Scientist: This site on an M48 family metallopeptidase from Streptomyces mixes greasy side chains, exposed backbone and both kinds of charge. How can a 63-residue minibinder suit them all?

The target is MVSGASFGYLGRRHRLRVVAAEPGTRVRLHQGWLELPRPDSPRVGARLIADWYTARGVDWMTARMRLLAARAGVAPGGIVVRDLNERWGACDPDGTITVHWALMQLPPALVDLVLVHELTHLAVPAHGPAFRRRMRLALGDLEGLEHRFAQAEPDLWRGAV

The starting binder is RPPFSFFRHFFFDDDDEEYKKLLNEAERVLSSSSSTEEEQTAALMKFLRYQLRKSSRRRRRRR

Predicted starting complex, target first:
């Protein structure tokens, strides 16, 4: 499967198919396709796909973050999934973790890399040896995951910005 | 012509002829009563692939 010919969901690729826009029709994974109701314009189509990733991201990453936070012994204030332009995640002073919806294209292990990174800021604010030690404890092969992320990142679709 | 002309302060949109071409083609096909689902998908995918390629080239240069 060639990059850009399909859309990822948790590391699996799905080809896009435009379908009739009947009342109640929505973006979904169905029969191996990412189905998109015929949009009014290509920019609306892109926004509908981004909204779908956002909704999936809220459901999936909230549950995942709860598990990872328990392992890391930290208590985040909550999660926000939205467009973050060039960033993949942020940790706010109030403990809210914000992540980009486009992360939902990645395999779970690479999503974990970003979630653990932001969660680690709750215990160790600054990057450095202590930060990296906590990352390794939570993730295992940190350097391997970072390499995989760097290889995957340029090919992630980030919407109609 | 896209309906969001007051948002054209997105500089890459204004200067990017290939973006404009693919946007207009997709708009024409998506609004046509005679286009098939296959034609609609193909035109939209050309636009979305271009967005990906343009964004990817920027990220690789920054790295």
């Amino acid at each position: 499967m060639v990059s850009g010919a399909s859309f990822g969901y948790l590391g699996r690729r799905h080809r896009l198919r435009v379908v009739a826009a009947e009342p109640g029709t929505r973006v979904r994974l169905h029969q191996g396709w990412l189905e998109l109701p015929r949009p009014d314009s290509p920019r609306v189509g892109a926004r509908l796909i981004a909204d779908w990733y956002t909704a999936r991201g809220v459901d999936w990453m909230t549950a995942r973050m709860r598990l990872l936070a328990a392992r890391a012994g930290v208590a985040p204030g909550g999660i926000v999934v939205r467009d973050l332009n060039e960033r993949w995640g942020a940790c706010d002073p109030d403990g809210t973790i914000t992540v980009h919806w486009a992360l939902m294209q990645l395999p779970p292990a690479l999503v974990d890399l970003v979630l653990v990174h932001e969660l680690t800021h709750l215990a160790v604010p600054a990057h450095g040896p202590a930060f990296r030690r906590r990352m390794r404890l939570a993730l295992g092969d940190l350097e391997g995951l970072e390499h995989r992320f760097a290889q995957a990142e340029p090919d992630l679709w980030r919407g109609a910005v | 012509r896209p309906p969001f002309s007051f948002f054209r302060h997105f500089f890459f949109d204004d200067d990017d002829e290939e973006y404009k071409k693919l946007l207009n083609e997709a708009e024409r096909v998506l609004s046509s009563s005679s286009s098939t689902e296959e034609e609609q998908t193909a035109a939209l995918m050309k636009f979305l692939r271009y967005q990906l390629r343009k964004s990817s080239r920027r990220r690789r240069r920054r790295r």

Colleague: Every structure and outcome here is computed, with nothing measured. Each round edits the reference, the best binder so far. Edited residues are the binder's, and their partners are the target's unless I say otherwise.

Scientist: Take His9→Tyr + Arg59→Trp. His9 has no lasting partner. Arg59, in helix 3, hydrogen-bonds to the backbone of Glu153, Pro154 and Leu156, near Arg158.

Colleague: Predicted binding is improved, and this becomes the reference. Neither new residue holds a steady contact. Relieving repulsion from Arg158 may help, but the edits can't be separated.

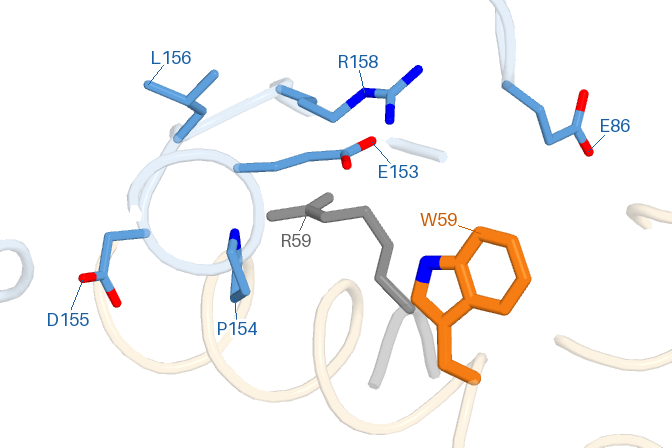
Arg59→Trp near target Glu153, Pro154 and Arg158, with the old side chain gray, the new orange and target residues blue. Here and below, any dashes link polar atoms that lie close in one sampled model; the text counts only contacts that most of the models share.

Scientist: And Tyr19→Gln + Ser56→Asn? Tyr19, in helix 2, now only grazes Arg43; Ser56 hydrogen-bonds to Pro154's backbone.

Colleague: Predicted binding is unchanged, so the reference stays. The binder shifts, Gln19 has no stable partner, and Asn56 rests against Pro154. Neither old contact seems essential.

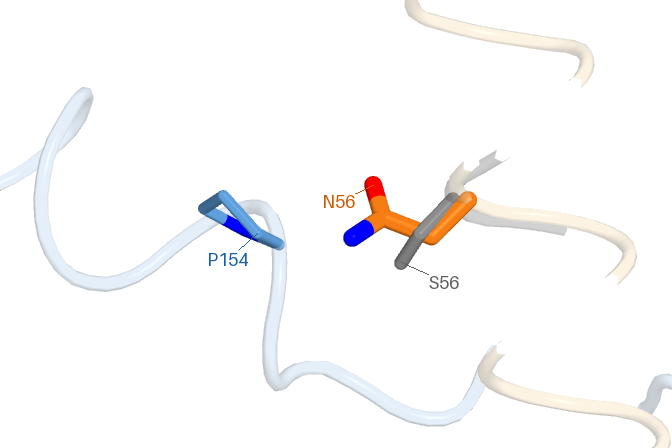
Ser56→Asn beside target Pro154.

Scientist: What about Leu23→Glu + Gln51→Ala? Leu23 lies against Pro42 and Arg43, and Gln51 hydrogen-bonds to Trp157.

Colleague: There is no real change in predicted binding. Glu23 forms a salt bridge with Arg43, while Ala51 just brushes Ala160 and Val161. The new charge pair may offset the lost hydrogen bond.

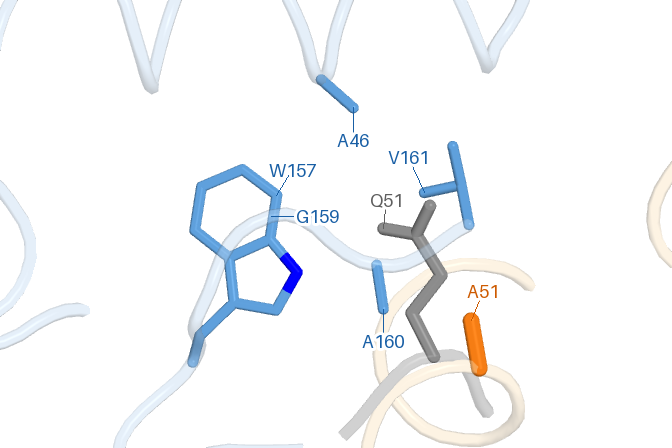
Gln51→Ala near target Trp157, Ala160 and Val161.

Scientist: Consider Glu37→Lys + Phe47→Ile, both in helix 3. Glu37 hydrogen-bonds to Ala20's backbone; Phe47 covers Pro42 and Arg43.

Colleague: Predicted binding is greatly reduced. The binder has no reliable placement, so new contacts are unknown. Reversing a charge or losing a flat ring against proline could each contribute.

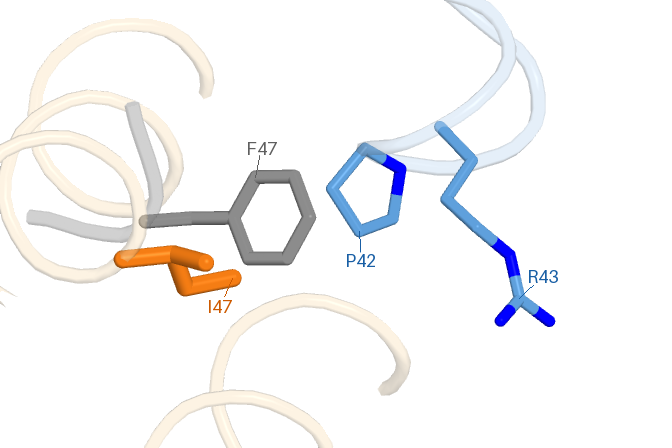
Phe47→Ile by target Pro42 and Arg43, overlaid on the earlier pose.

Scientist: Leu23→Lys + Leu44→Ile? Leu23 meets Pro42 and Arg43, and Leu44 sits between Leu16 and Pro42.

Colleague: These leave predicted binding about level. Lys23 keeps both partners, and Ile44 moves to Leu36 and Pro39 as the binder resettles. Alternative hydrophobic contacts may compensate.

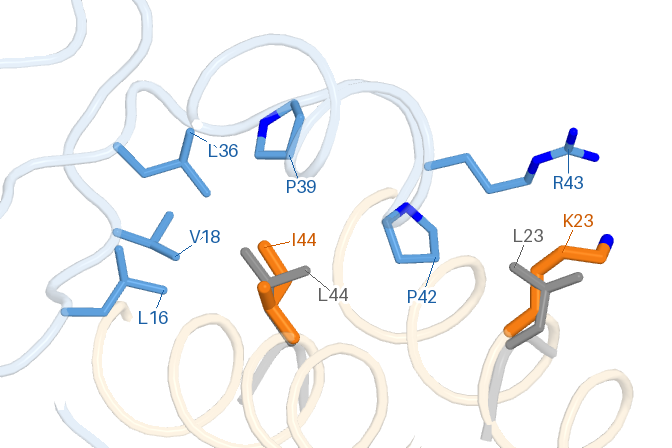
Leu23→Lys + Leu44→Ile among target Leu16, Leu36, Pro39, Pro42 and Arg43.

Scientist: Try Arg8→Lys + Phe47→Ile + Leu52→Arg. Arg8 skims Asn85 and Val161, Phe47 covers Pro42 and Arg43, and Leu52 leans on Asp155 and Trp157.

Colleague: Predicted binding is reduced. In an altered pose, Lys8 lacks a partner and Ile47 touches Pro42 and Val161. Arg52 leaves Trp157 for the backbone of Gly4 and Ser6, near Arg13. Lost hydrophobic cover and charge repulsion are plausible costs, though Ile47 is also suspect.

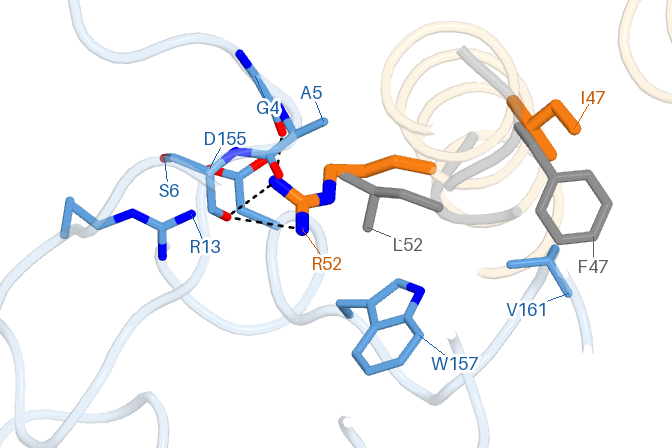
Phe47→Ile + Leu52→Arg amid target Gly4, Ser6, Arg13, Trp157 and Val161.

Scientist: How about Val29→Leu + Leu48→Ile? Val29 hardly reaches Arg38; Leu48 nestles among the target's Phe7, Ala46 and Trp157.

Colleague: Here predicted binding is sharply reduced. Leu29 remains peripheral, while Ile48 keeps both aromatic partners but loses Ala46. Isoleucine branches closer to the backbone, which may fit this hollow poorly.

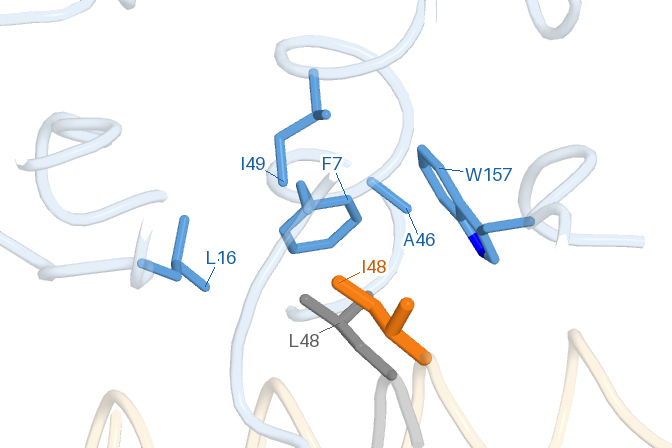
Leu48→Ile among target Phe7, Ala46 and Trp157.

Scientist: Then Ser31→Ala + Arg49→Gln? Ser31 is at the fringe of Arg38, and Arg49 touches Gly4 and hydrogen-bonds to its backbone.

Colleague: Predicted binding holds steady. Ala31 stays marginal and Gln49 lies against Ala5, suggesting that the bond to Gly4 is dispensable.

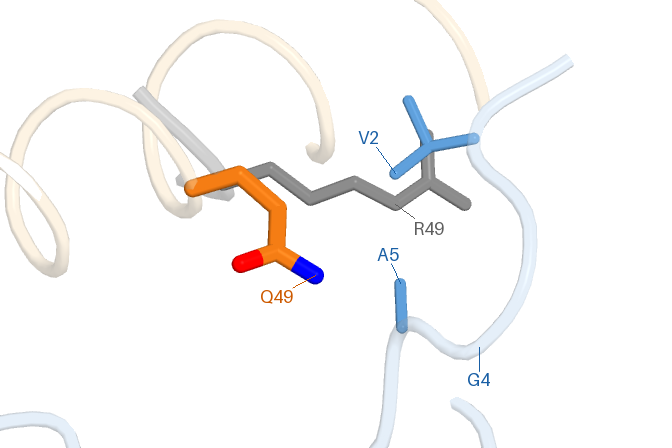
Arg49→Gln near target Gly4 and Ala5.

Scientist: Suppose Ser32→Leu + Leu48→Val. Loop residue Ser32 bonds to Arg38 through its own backbone; Leu48 fills the space by target Phe7, Ala46 and Trp157.

Colleague: The result is much reduced predicted binding. The binder moves, and Leu32 retains the backbone bond, but Val48 reaches only target Phe7. Alongside the isoleucine result, this suggests position 48 needs leucine's reach and shape, though neither edit comes alone.

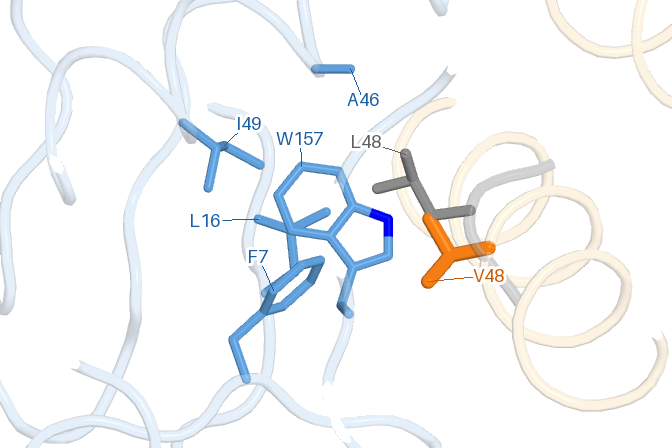
Leu48→Val among target Phe7, Ala46 and Trp157.

Scientist: What of Phe7→Ser + Arg49→Gln? The binder's Phe7, in helix 1, has no regular partner, and Arg49 bonds to Gly4.

Colleague: Predicted binding is essentially unchanged. Ser7 stays unengaged and Gln49 only grazes Val2, so arginine again appears optional there.

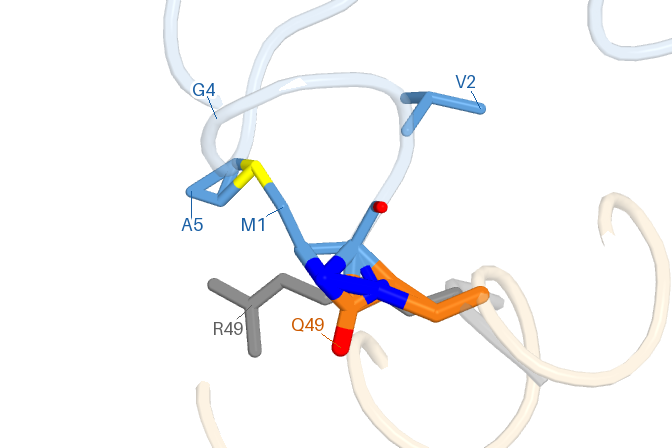
Arg49→Gln near target Val2 and Gly4.

Scientist: And Leu30→Met + Gln51→His? Leu30 lies across Pro39, Ser41 and Pro42, its backbone bonded to Arg38. Gln51 bonds to Trp157.

Colleague: A large reduction in predicted binding follows. Met30 keeps Arg38 and Pro39 but loses Ser41 and Pro42. His51 trades Trp157 for backbone bonds to Gly159 and Val161. Since alanine is tolerated at 51, I suspect lost packing at 30 or an awkward fit for the ring.

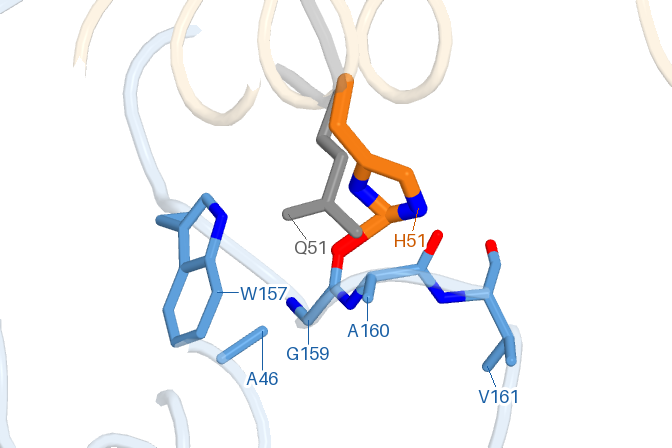
Gln51→His near target Trp157, Gly159 and Val161.

Scientist: Now Phe6→His + Phe7→Ser + Leu23→Glu. Neither binder phenylalanine holds the target, while Leu23 contacts Pro42 and Arg43.

Colleague: With these, predicted binding is improved, and all are carried forward. His6 has no lasting partner and Ser7 brushes Glu86. Glu23 keeps leucine's contacts and adds a salt bridge to Arg43. That could help, but Glu23 and Ser7 each appear in earlier neutral rounds, so the credit is uncertain.

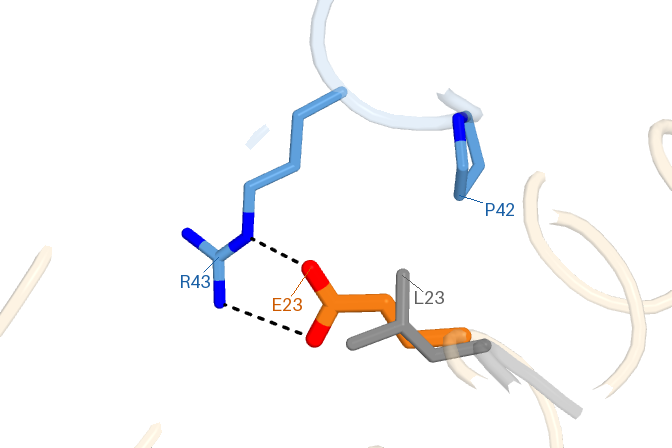
Leu23→Glu beside target Pro42 and Arg43.

Scientist: Take Thr41→Phe + Phe47→Ala + Leu48→Tyr. Thr41 hydrogen-bonds to Val18's backbone, Phe47 rests on Pro42, and Leu48 meets target Phe7, Ala46 and Trp157.

Colleague: Predicted binding is severely reduced, and no dependable pose emerges. Phenylalanine cannot replace threonine's hydroxyl, alanine offers little cover, and tyrosine may crowd the hollow. Any of these could be responsible.

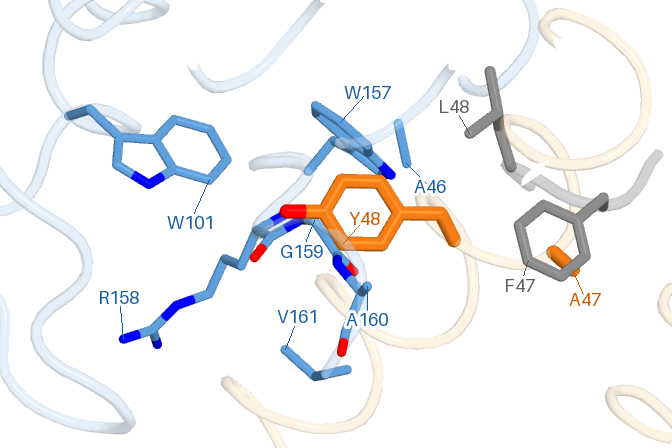
Phe47→Ala + Leu48→Tyr near target Ala46 and Trp157, overlaid on the earlier pose.

Scientist: What happens with Phe47→Tyr + Ser56→Arg? Phe47 sits on Pro42, and Ser56 bonds to Pro154's backbone.

Colleague: The pair gives improved predicted binding and becomes the reference. Tyr47 keeps a ring on Pro42, while Arg56 lies along Pro154 and pairs with Asp155. The binder repositions, bringing its Trp59 against target Glu153 and Pro154. The salt bridge is a plausible contributor, though neither edit is isolated.

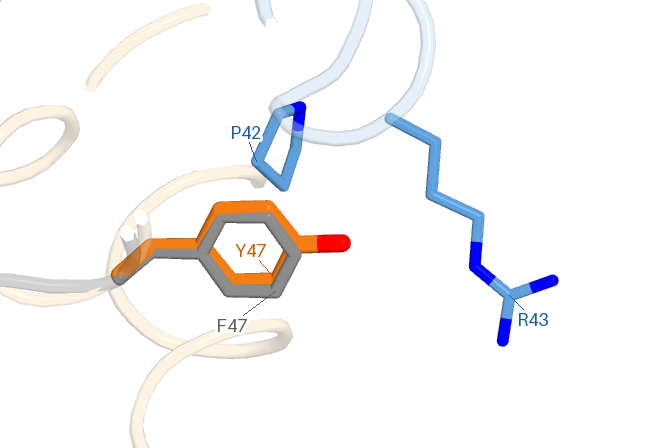
Phe47→Tyr beside target Pro42 and Arg43.

Scientist: And Arg1→Gln + Gln51→Met? Arg1 has no consistent partner; Gln51 bonds to Trp157 and touches Gly159.

Colleague: Predicted binding is reduced by that combination. Gln1 stays free, and Met51 spreads over Ala46, Trp157 and Gly159 through Val161 as the binder shifts. The wider contact doesn't explain the loss; perhaps this spot accepts alanine or glutamine more readily than other bulky shapes.

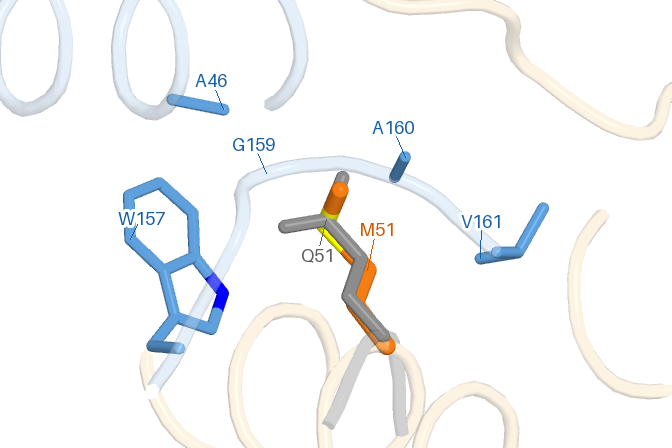
Gln51→Met near target Ala46, Trp157 and Val161.

Scientist: Consider Gln40→Arg + Arg49→Gln + Lys54→Pro. Gln40 lies against Val18 and Arg38, Arg49 touches Gly4, and Lys54 skims Val161.

Colleague: Predicted binding is heavily reduced. Arg40 keeps its partners but brings positive charge beside Arg38, which loses its hydrogen bonds to binder Leu30, Ser32 and Ser35 as the pose changes. Pro54 has no partner and may kink helix 3. Gln49, bonded to Gly4, is tolerated in earlier rounds and less suspect.

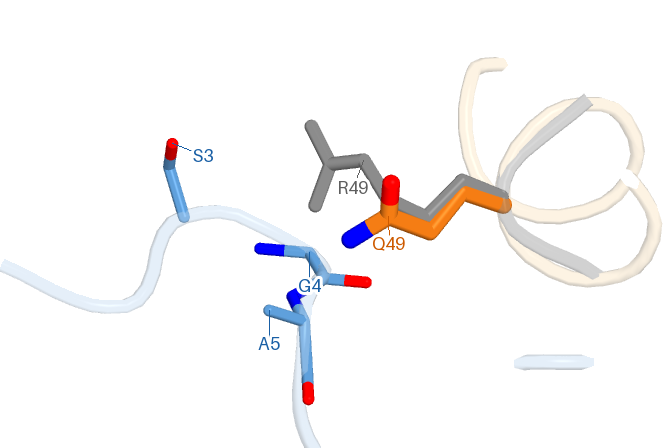
Arg49→Gln beside target Ser3, Gly4 and Ala5.

Scientist: Which design comes out best?

Colleague: The one carrying Phe6→His + Phe7→Ser + His9→Tyr + Leu23→Glu + Phe47→Tyr + Ser56→Arg + Arg59→Trp. Its predicted binding is greatly improved over the start, with a confidently modelled interface.

Its sequence is RPPFSHSRYFFFDDDDEEYKKLENEAERVLSSSSSTEEEQTAALMKYLRYQLRKSRRRWRRRR

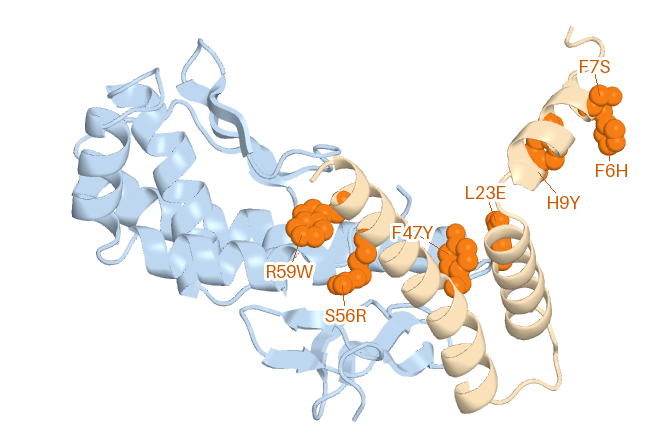
The final complex, with the target pale blue, the binder pale orange and side chains differing from the start as orange spheres.

Scientist: So what does this target want from a binder?

Colleague: The predictions favor a hydrophobic center: binder Leu48 among target Phe7, Ala46 and Trp157, Leu52 on Trp157, and Leu30 and an aromatic residue at 47 on Pro42. Around it, they favor keeping hydrogen bonds from binder Thr41 to target Val18, and from binder Leu30, Ser32 and Ser35 to target Arg38. At the edges they favor complementary charge, with binder Glu23 facing target Arg43 and binder Arg56 facing target Asp155.

With the caution that edits always come together, they disfavor isoleucine, valine or tyrosine at 48, histidine or methionine at 51, positive charge at 37, 40 or 52, and proline within helix 3.